A histidine stands out in this site on bacterial S-adenosylmethionine decarboxylase proenzyme: the starting binder, a three-helix miniprotein of 70 residues, meets it with a phenylalanine, a methionine and a hydrogen-bonding glutamate. The structures and binding effects described here, however plausible, are computed and not measured.

Target sequence: MEHLGRHLILEYWEATNLDNPELTERALTEAALAGGATLLSVRTHQFAPQGVSGVAIIAESHISIHTWPEYNYAAVDIFTCGDRVDPHKMDEVLSRYFRPKRKNITEMLRGLRMEDEVGEDVTADLPEIAAVEAGQL

Starting binder: GMSKEEKEMRKLLEKEARKIFDKEMKEHQEAHGIYSKEELEVMLELFKEMLGELSLEELKELYKAMKANQ

This is the structural model for those sequences.
């Protein structure tokens, strides 16, 4: 049984280290690598008076985090495709950085293949791209 | 140097990836109710800059991966 996409929705409660963009960048970097992802870019932004948002772009999609130090809370979303990356390993690493005492975890699976497989559907869904390529030959 | 066709392909892929990210951020806002308009705008601009740093091949792979969760 294979899945085309996974979305791991994480809520970190009673968490710490939530107002530190450099630490957040390191956490995202190590999380992506520990999950087996191909890391392409990481960026963070610190808001006034407090709070950090961050994105890691991986070849397998992306990871986002948004923190509210005033509530000791962080929202994390991990989007992956394929079976070779492990978003739960990414959660383990992020948890070591932010030390939530309580977590809520929801996982959504997309593109679950069933008995009547219909061939490649995800990689063939770029009609605008295909039209541009054909017209420019 | 990139060909004209590759530059046009890049523009299209960046536009489509930004549309997906924008949709995801809006869904986060509806689900969590916590992002301000300023936070959303900053994140969308950050993502746009990050896409501009990718090679064309990386951008193609990213777009396909992002579509897997649509």
């Amino acid at each position: 049984m294979e899945h085309l996409g996974r979305h791991l929705i994480l809520e970190y409660w009673e968490a710490t280290n939530l107002d530190n963009p450099e630490l957040t960048e390191r956490a995202l970097t190590e999380a992506a690598l520990a999950g087996g992802a191909t890391l392409l870019s990481v960026r963070t932004h610190q808001f006034a008076p407090q709070g950090v948002s961050g994105v890691a772009i991986i070849a397998e999609s992306h990871i986002s985090i948004h923190t509210w130090p005033e509530y000791n809370y962080a929202a994390v979303d991990i989007f992956t495709c394929g079976d070779r990356v492990d978003p739960h390993k990414m959660d383990e690493v992020l948890s070591r950085y932010f030390r939530p005492k309580r977590k809520n975890i929801t996982e959504m699976l997309r593109g679950l293949r069933m008995e009547d497989e219909v061939g490649e559907d995800v990689t063939a869904d770029l009609p605008e791209i295909a039209a541009v390529e054909a017209g420019q030959l | 140097g990139m060909s004209k066709e590759e530059k046009e392909m890049r523009k299209l892929l960046e536009k489509e990836a930004r549309k997906i990210f924008d949709k995801e951020m809006k869904e986060h806002q509806e689900a969590h109710g916590i992002y301000s308009k300023e936070e959303l705008e900053v994140m969308l601009e950050l993502f746009k800059e990050m896409l501009g740093e990718l090679s064309l091949e990386e951008l193609k792979e990213l777009y396909k991966a992002m579509k897997a969760n649509q």

That histidine is target H62. Each variant is made from the current lead, initially the starting binder.

## Variant 1

Q: Could you check whether V42A/M50S gives the target a stronger partner than the current lead?

A: No, a weaker one is predicted. On helix 2, M50 spreads over target S41, V42, R43, V55 and I57, whereas serine only touches I57 and hydrogen-bonds to S41. Binder A42 keeps target F47 but loses H45. Reduced nonpolar coverage probably hurts, though either swap could be responsible.

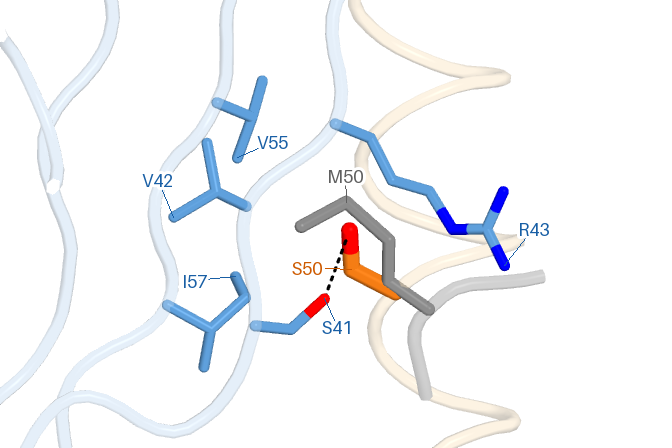
M50S, with the old side chain gray, the new one orange, and target S41, V42, R43, V55 and I57 blue. In every panel, a dashed line is a polar contact in that particular model; the text goes by what most predictions agree on, which may be fewer bonds.

## Variant 2

Q: Is A65R/A68M an improvement over the current lead?

A: No, it is a large step backward in predicted binding. On helix 3, R65 touches target E60, S61 and C81, just as alanine does, while binder position 68 trades target L4 for C81. This corner may have little room for two long side chains.

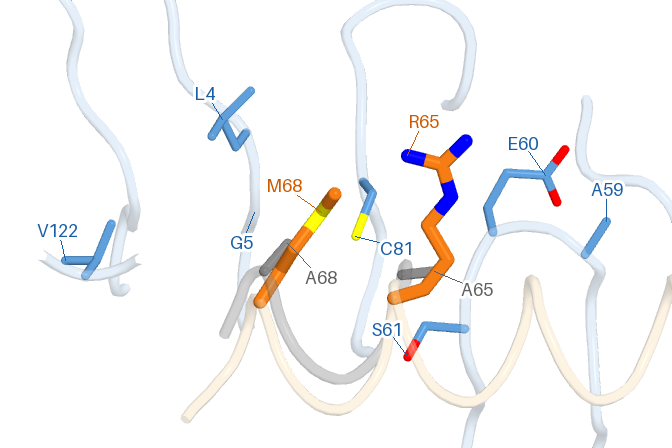
A65R/A68M with target L4, E60, S61 and C81.

## Variant 3

Q: What does A31R/N69I do to the interaction?

A: It tightens the modelled interaction, and this variant becomes the current lead. On helix 1, A31 has no stable partner, but arginine reaches target E11 for a salt bridge and T106 for a hydrogen bond. On helix 3, I69 gives up asparagine's hydrogen bonds to the target backbone and rests against target S61 and F79. The binder also shifts, bringing I20 to target F79 and E24 to target S64. Charge pairing, nonpolar packing or the new placement could each contribute.

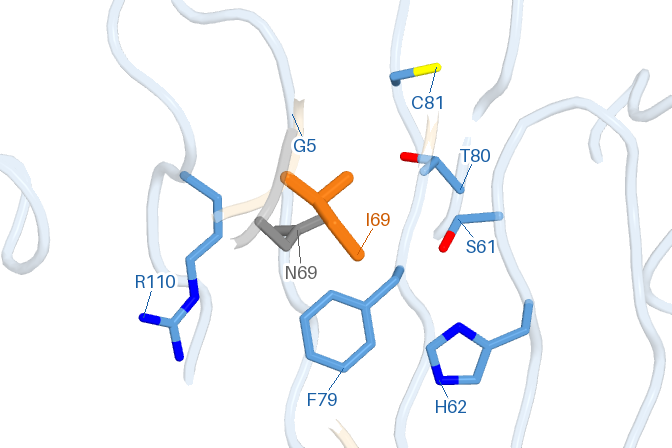
N69I with target G5, S61, F79 and T80.

## Variant 4

Q: What's the likely effect of E53R/E58Q?

A: Likely a large loss in binding. In the lead, E53 on helix 2 hydrogen-bonds to target S41 and pairs with target R43, while E58 on helix 3 lies against target L40. The variant cannot be placed reliably, so its contacts are unknown. Repulsion between the two arginines is a reasonable guess.

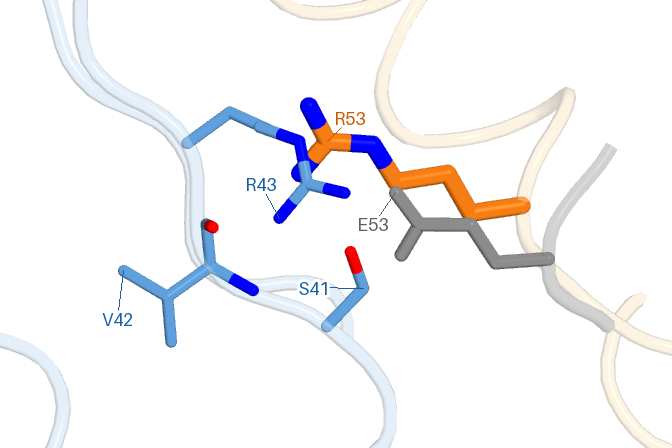
E53R, overlaid on the lead's pose, with target S41, V42 and R43.

## Variant 5

Q: Does Q70R give the target a stronger partner?

A: No, a weaker one is expected. The binder's last residue only grazes target R110, before and after. The binder shifts, losing the contacts of I20 with target F79 and E24 with target S64. A positive charge near target R110 may be unwelcome, but so slight a contact explains little.

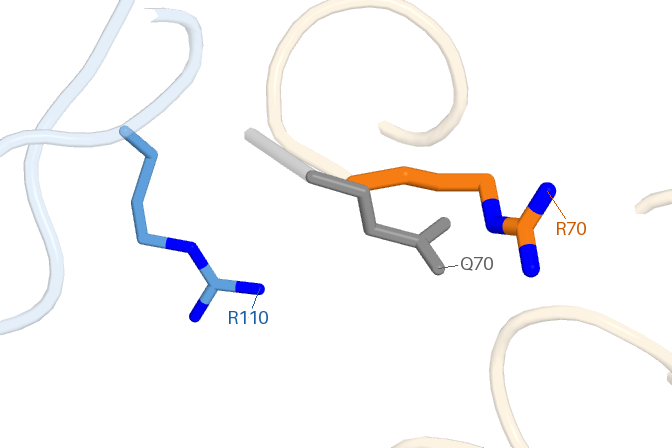
Q70R with target R110.

## Variant 6

Q: Does I34L/M50I improve on the current lead?

A: No, predicted binding is on par. In the binder's loop, L34 loses target W13 but stays against the rings of W68, Y71 and Y73. Binder I50 keeps target S41, R43 and I57 while losing V42 and V55. Both patches seem to tolerate another sizeable nonpolar side chain. Neither swap is kept.

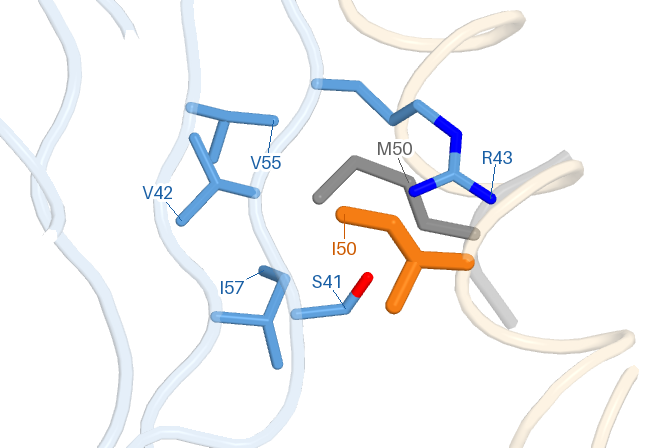
M50I with target S41, V42, R43, V55 and I57.

## Variant 7

Q: What does E53D do to the interaction?

A: Nothing notable; the modelled interaction holds, and the lead stays. Aspartate is shorter than glutamate, yet preserves the hydrogen bond to target S41 and the salt bridge to target R43. The acidic group appears to matter more than its reach.

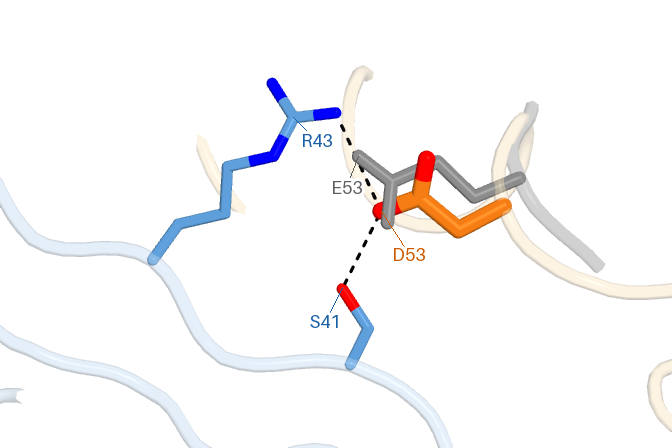
E53D with target S41 and R43.

## Variant 8

Q: What's the likely effect of R31M?

A: Likely no real change, so R31 stays. Methionine gives up the polar links to target E11 and T106 and settles against target W13 and Y73, while binder E27 gains a salt bridge to target R110. These gains may compensate, and the pairing with target E11 looks dispensable.

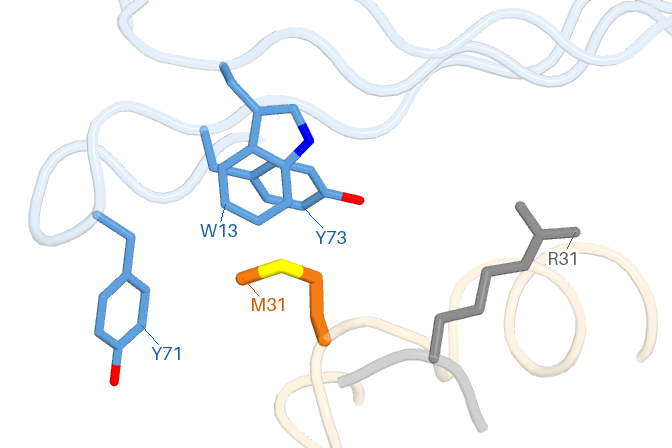
R31M, with the old binder overlaid on the new pose, beside target W13, Y71 and Y73.

## Variant 9

Q: Could you check whether F47A makes the binder a stronger partner?

A: It makes a weaker one, by prediction. Binder F47 on helix 2 leans on target I57, whereas alanine finds no lasting contact. The binder shifts, and E24 loses its hydrogen bond to target H62. The ring probably both covers a nonpolar spot and helps seat the helices.

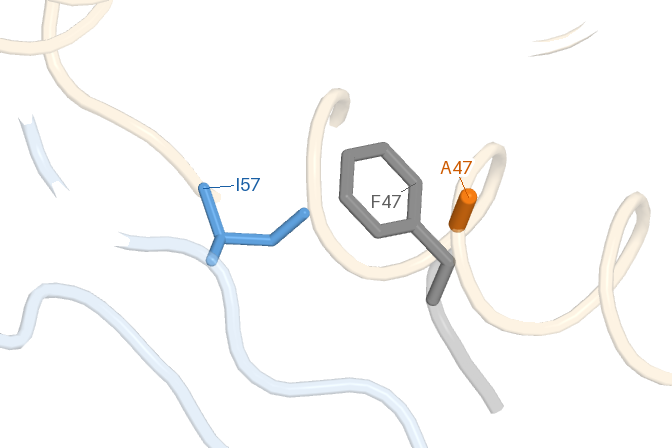
F47A with target I57.

## Variant 10

Q: Is L62Y an improvement over the current lead?

A: No, computed binding takes a large step backward. Like leucine, tyrosine on helix 3 touches target I57 and S61. It adds a hydrogen bond to target H62, but binder E24 loses its own bond to that histidine. The bulkier, polar-tipped ring may disrupt more than it adds.

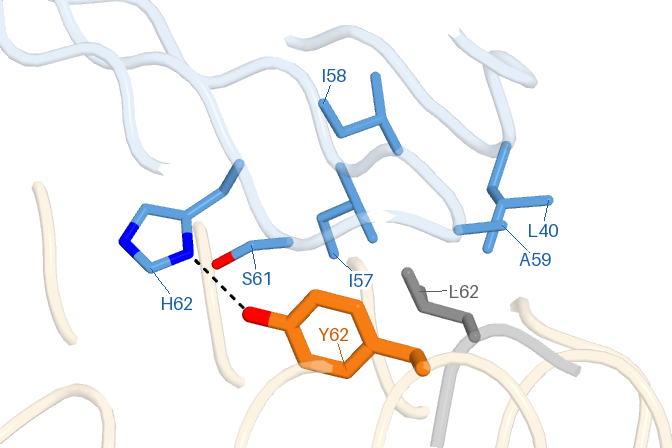
L62Y with target I57, S61 and H62.

## Variant 11

Q: What does F21R/E53Q do to the interaction?

A: It greatly loosens the predicted interaction. F21 on helix 1 rests against target H62, while arginine finds no regular partner. Binder Q53 keeps the hydrogen bond to target S41 but, being neutral, loses the salt bridge to target R43. Either loss could account for the drop.

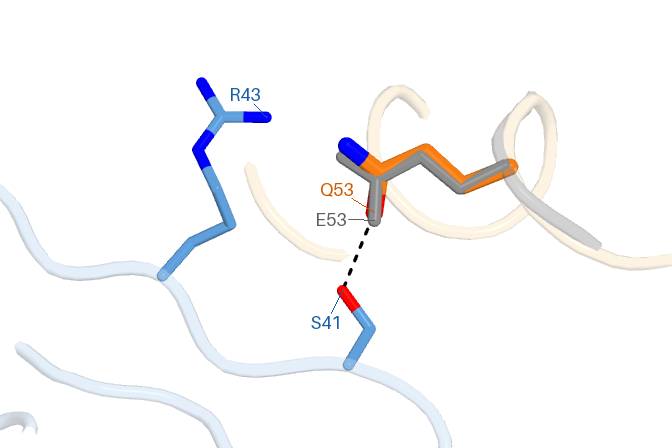
E53Q with target S41 and R43.

## Variant 12

Q: What's the likely effect of R31F/E58I?

A: Likely a large loss in binding. F31 touches target I9 in place of E11 and T106, and binder I58 still meets target L40. Since R31M drops the same polar links harmlessly, the rigid ring or the replacement of binder E58 is the more plausible cause.

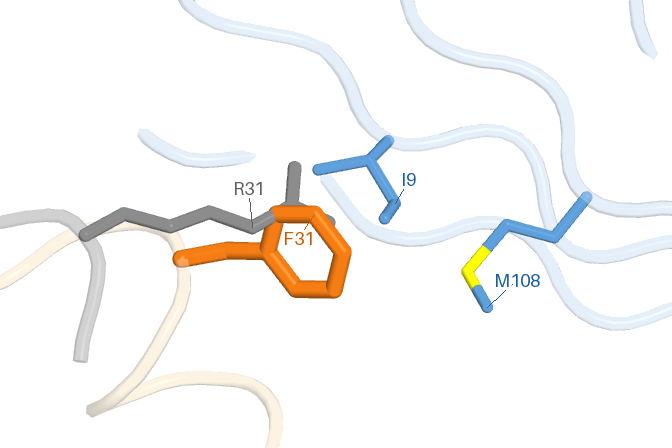
R31F, with the old binder overlaid on the new pose, beside target I9 and M108.

## Variant 13

Q: Does L62K give the target a stronger partner?

A: No, a far weaker one is predicted. Lysine retains leucine's contacts with target I57 and S61 and adds hydrogen bonds to target H62 and the S61 backbone, but the binder shifts and I20 leaves target F79. As with tyrosine, a longer side chain with a polar end seems a poor fit, even when it finds hydrogen bonds.

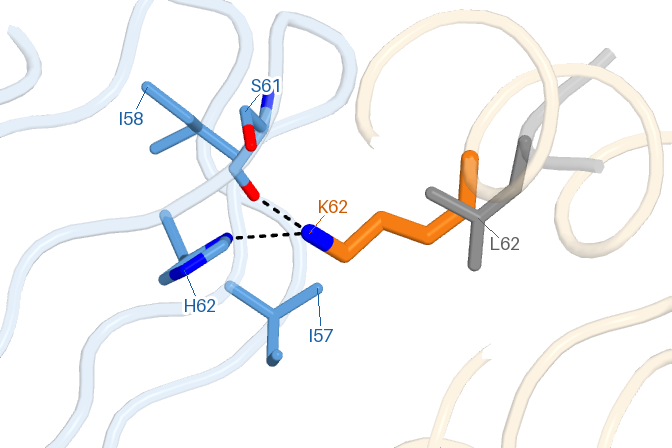
L62K, with the old binder overlaid on the new pose, beside target I57, S61 and H62.

## Variant 14

Q: Is H32T an improvement over the current lead?

A: Yes, a predicted improvement, and it becomes the current lead. Threonine on helix 1 keeps histidine's contacts with target W13 and Y73 but loses the hydrogen bond to Y73. A smaller residue may sit more easily against these rings, though the contacts alone do not explain the gain.

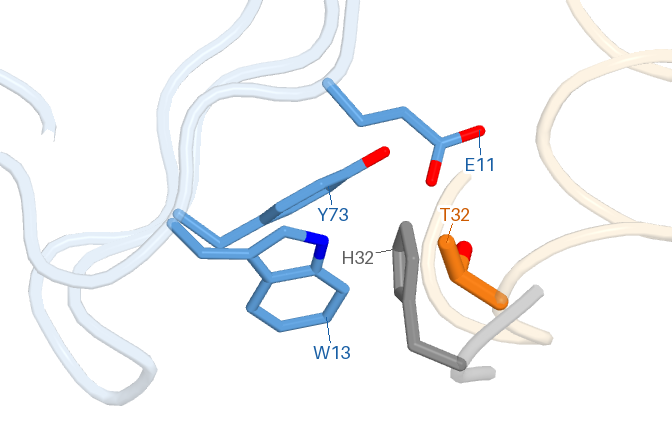
H32T with target E11, W13 and Y73.

## Variant 15

Q: What does S36D/E58H do to the interaction?

A: It loosens the modelled interaction. Binder loop position 36 has no steady partner either way, and H58 meets target L40 as glutamate does. Binder Y35, however, loses both its packing and its hydrogen bond with target H66. The cost may be indirect, and cannot be assigned to one swap.

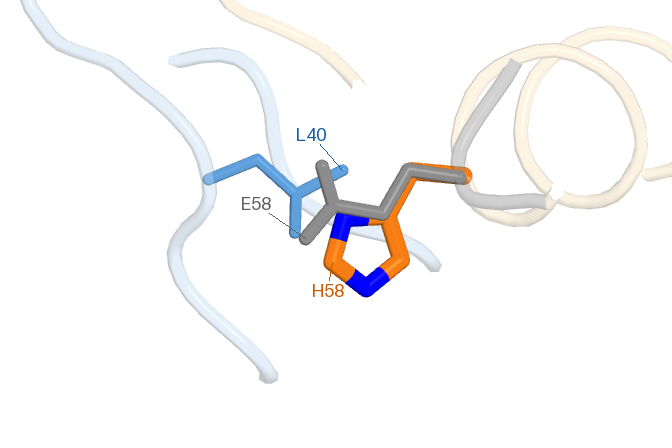
E58H with target L40.

## Variant 16

Q: What's the likely effect of M43F?

A: Likely a loss in binding. M43 on helix 2 lies against target V55 and H66. Phenylalanine also reaches target S53, G54 and S64, but binder Y35 comes away from target H66. The stiff ring may crowd a spot that flexible methionine shares comfortably.

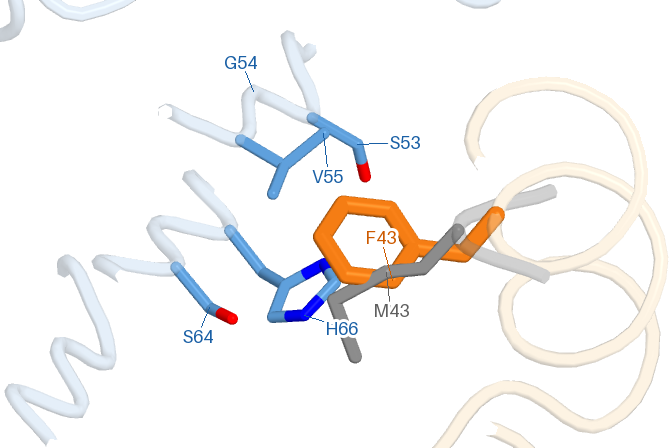
M43F with target S53, G54, V55, S64 and H66.

## What the predictions favor

The best design is variant 14, carrying A31R/H32T/N69I. It is predicted to bind far better than the start, and its interface is modelled with confidence.

Final binder: GMSKEEKEMRKLLEKEARKIFDKEMKEHQERTGIYSKEELEVMLELFKEMLGELSLEELKELYKAMKAIQ

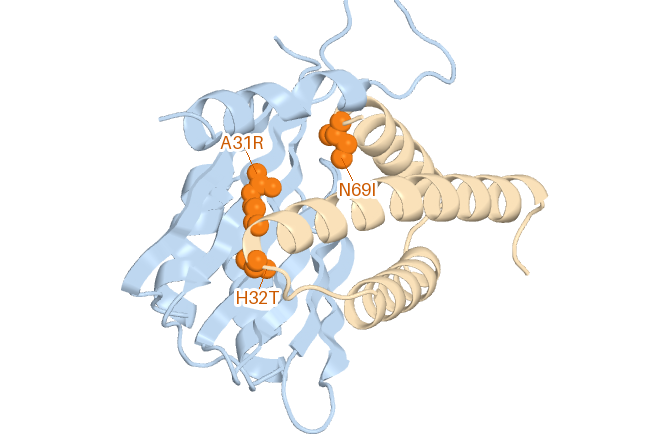
The final complex, with the target pale blue, the binder pale orange and the A31R/H32T/N69I side chains as orange spheres.

The predictions favor nonpolar cover around target V55 and I57: flexible methionine at binder position 43, phenylalanine at 47, methionine or isoleucine at 50, and leucine at 62. At target H62, the best design keeps the ring of binder F21 and the hydrogen bond from binder E24, with binder I20 and I69 against target F79.

The target's aromatic patch of W13, W68 and Y73 suits threonine at binder position 32 and isoleucine or leucine at 34. Binder position 31 accepts arginine or methionine, and position 53 does well with either acid facing target R43.

The predictions disfavor shrinking binder F47 to alanine, putting phenylalanine at 43, tyrosine or lysine at 62, or arginine at 70. Paired swaps also argue, less conclusively, against small residues at binder positions 42 and 50, long ones at 65 and 68, removing the acid at 53, and replacing F21 or E58. An added contact or hydrogen bond appears to be worth little here if it unseats its neighbors.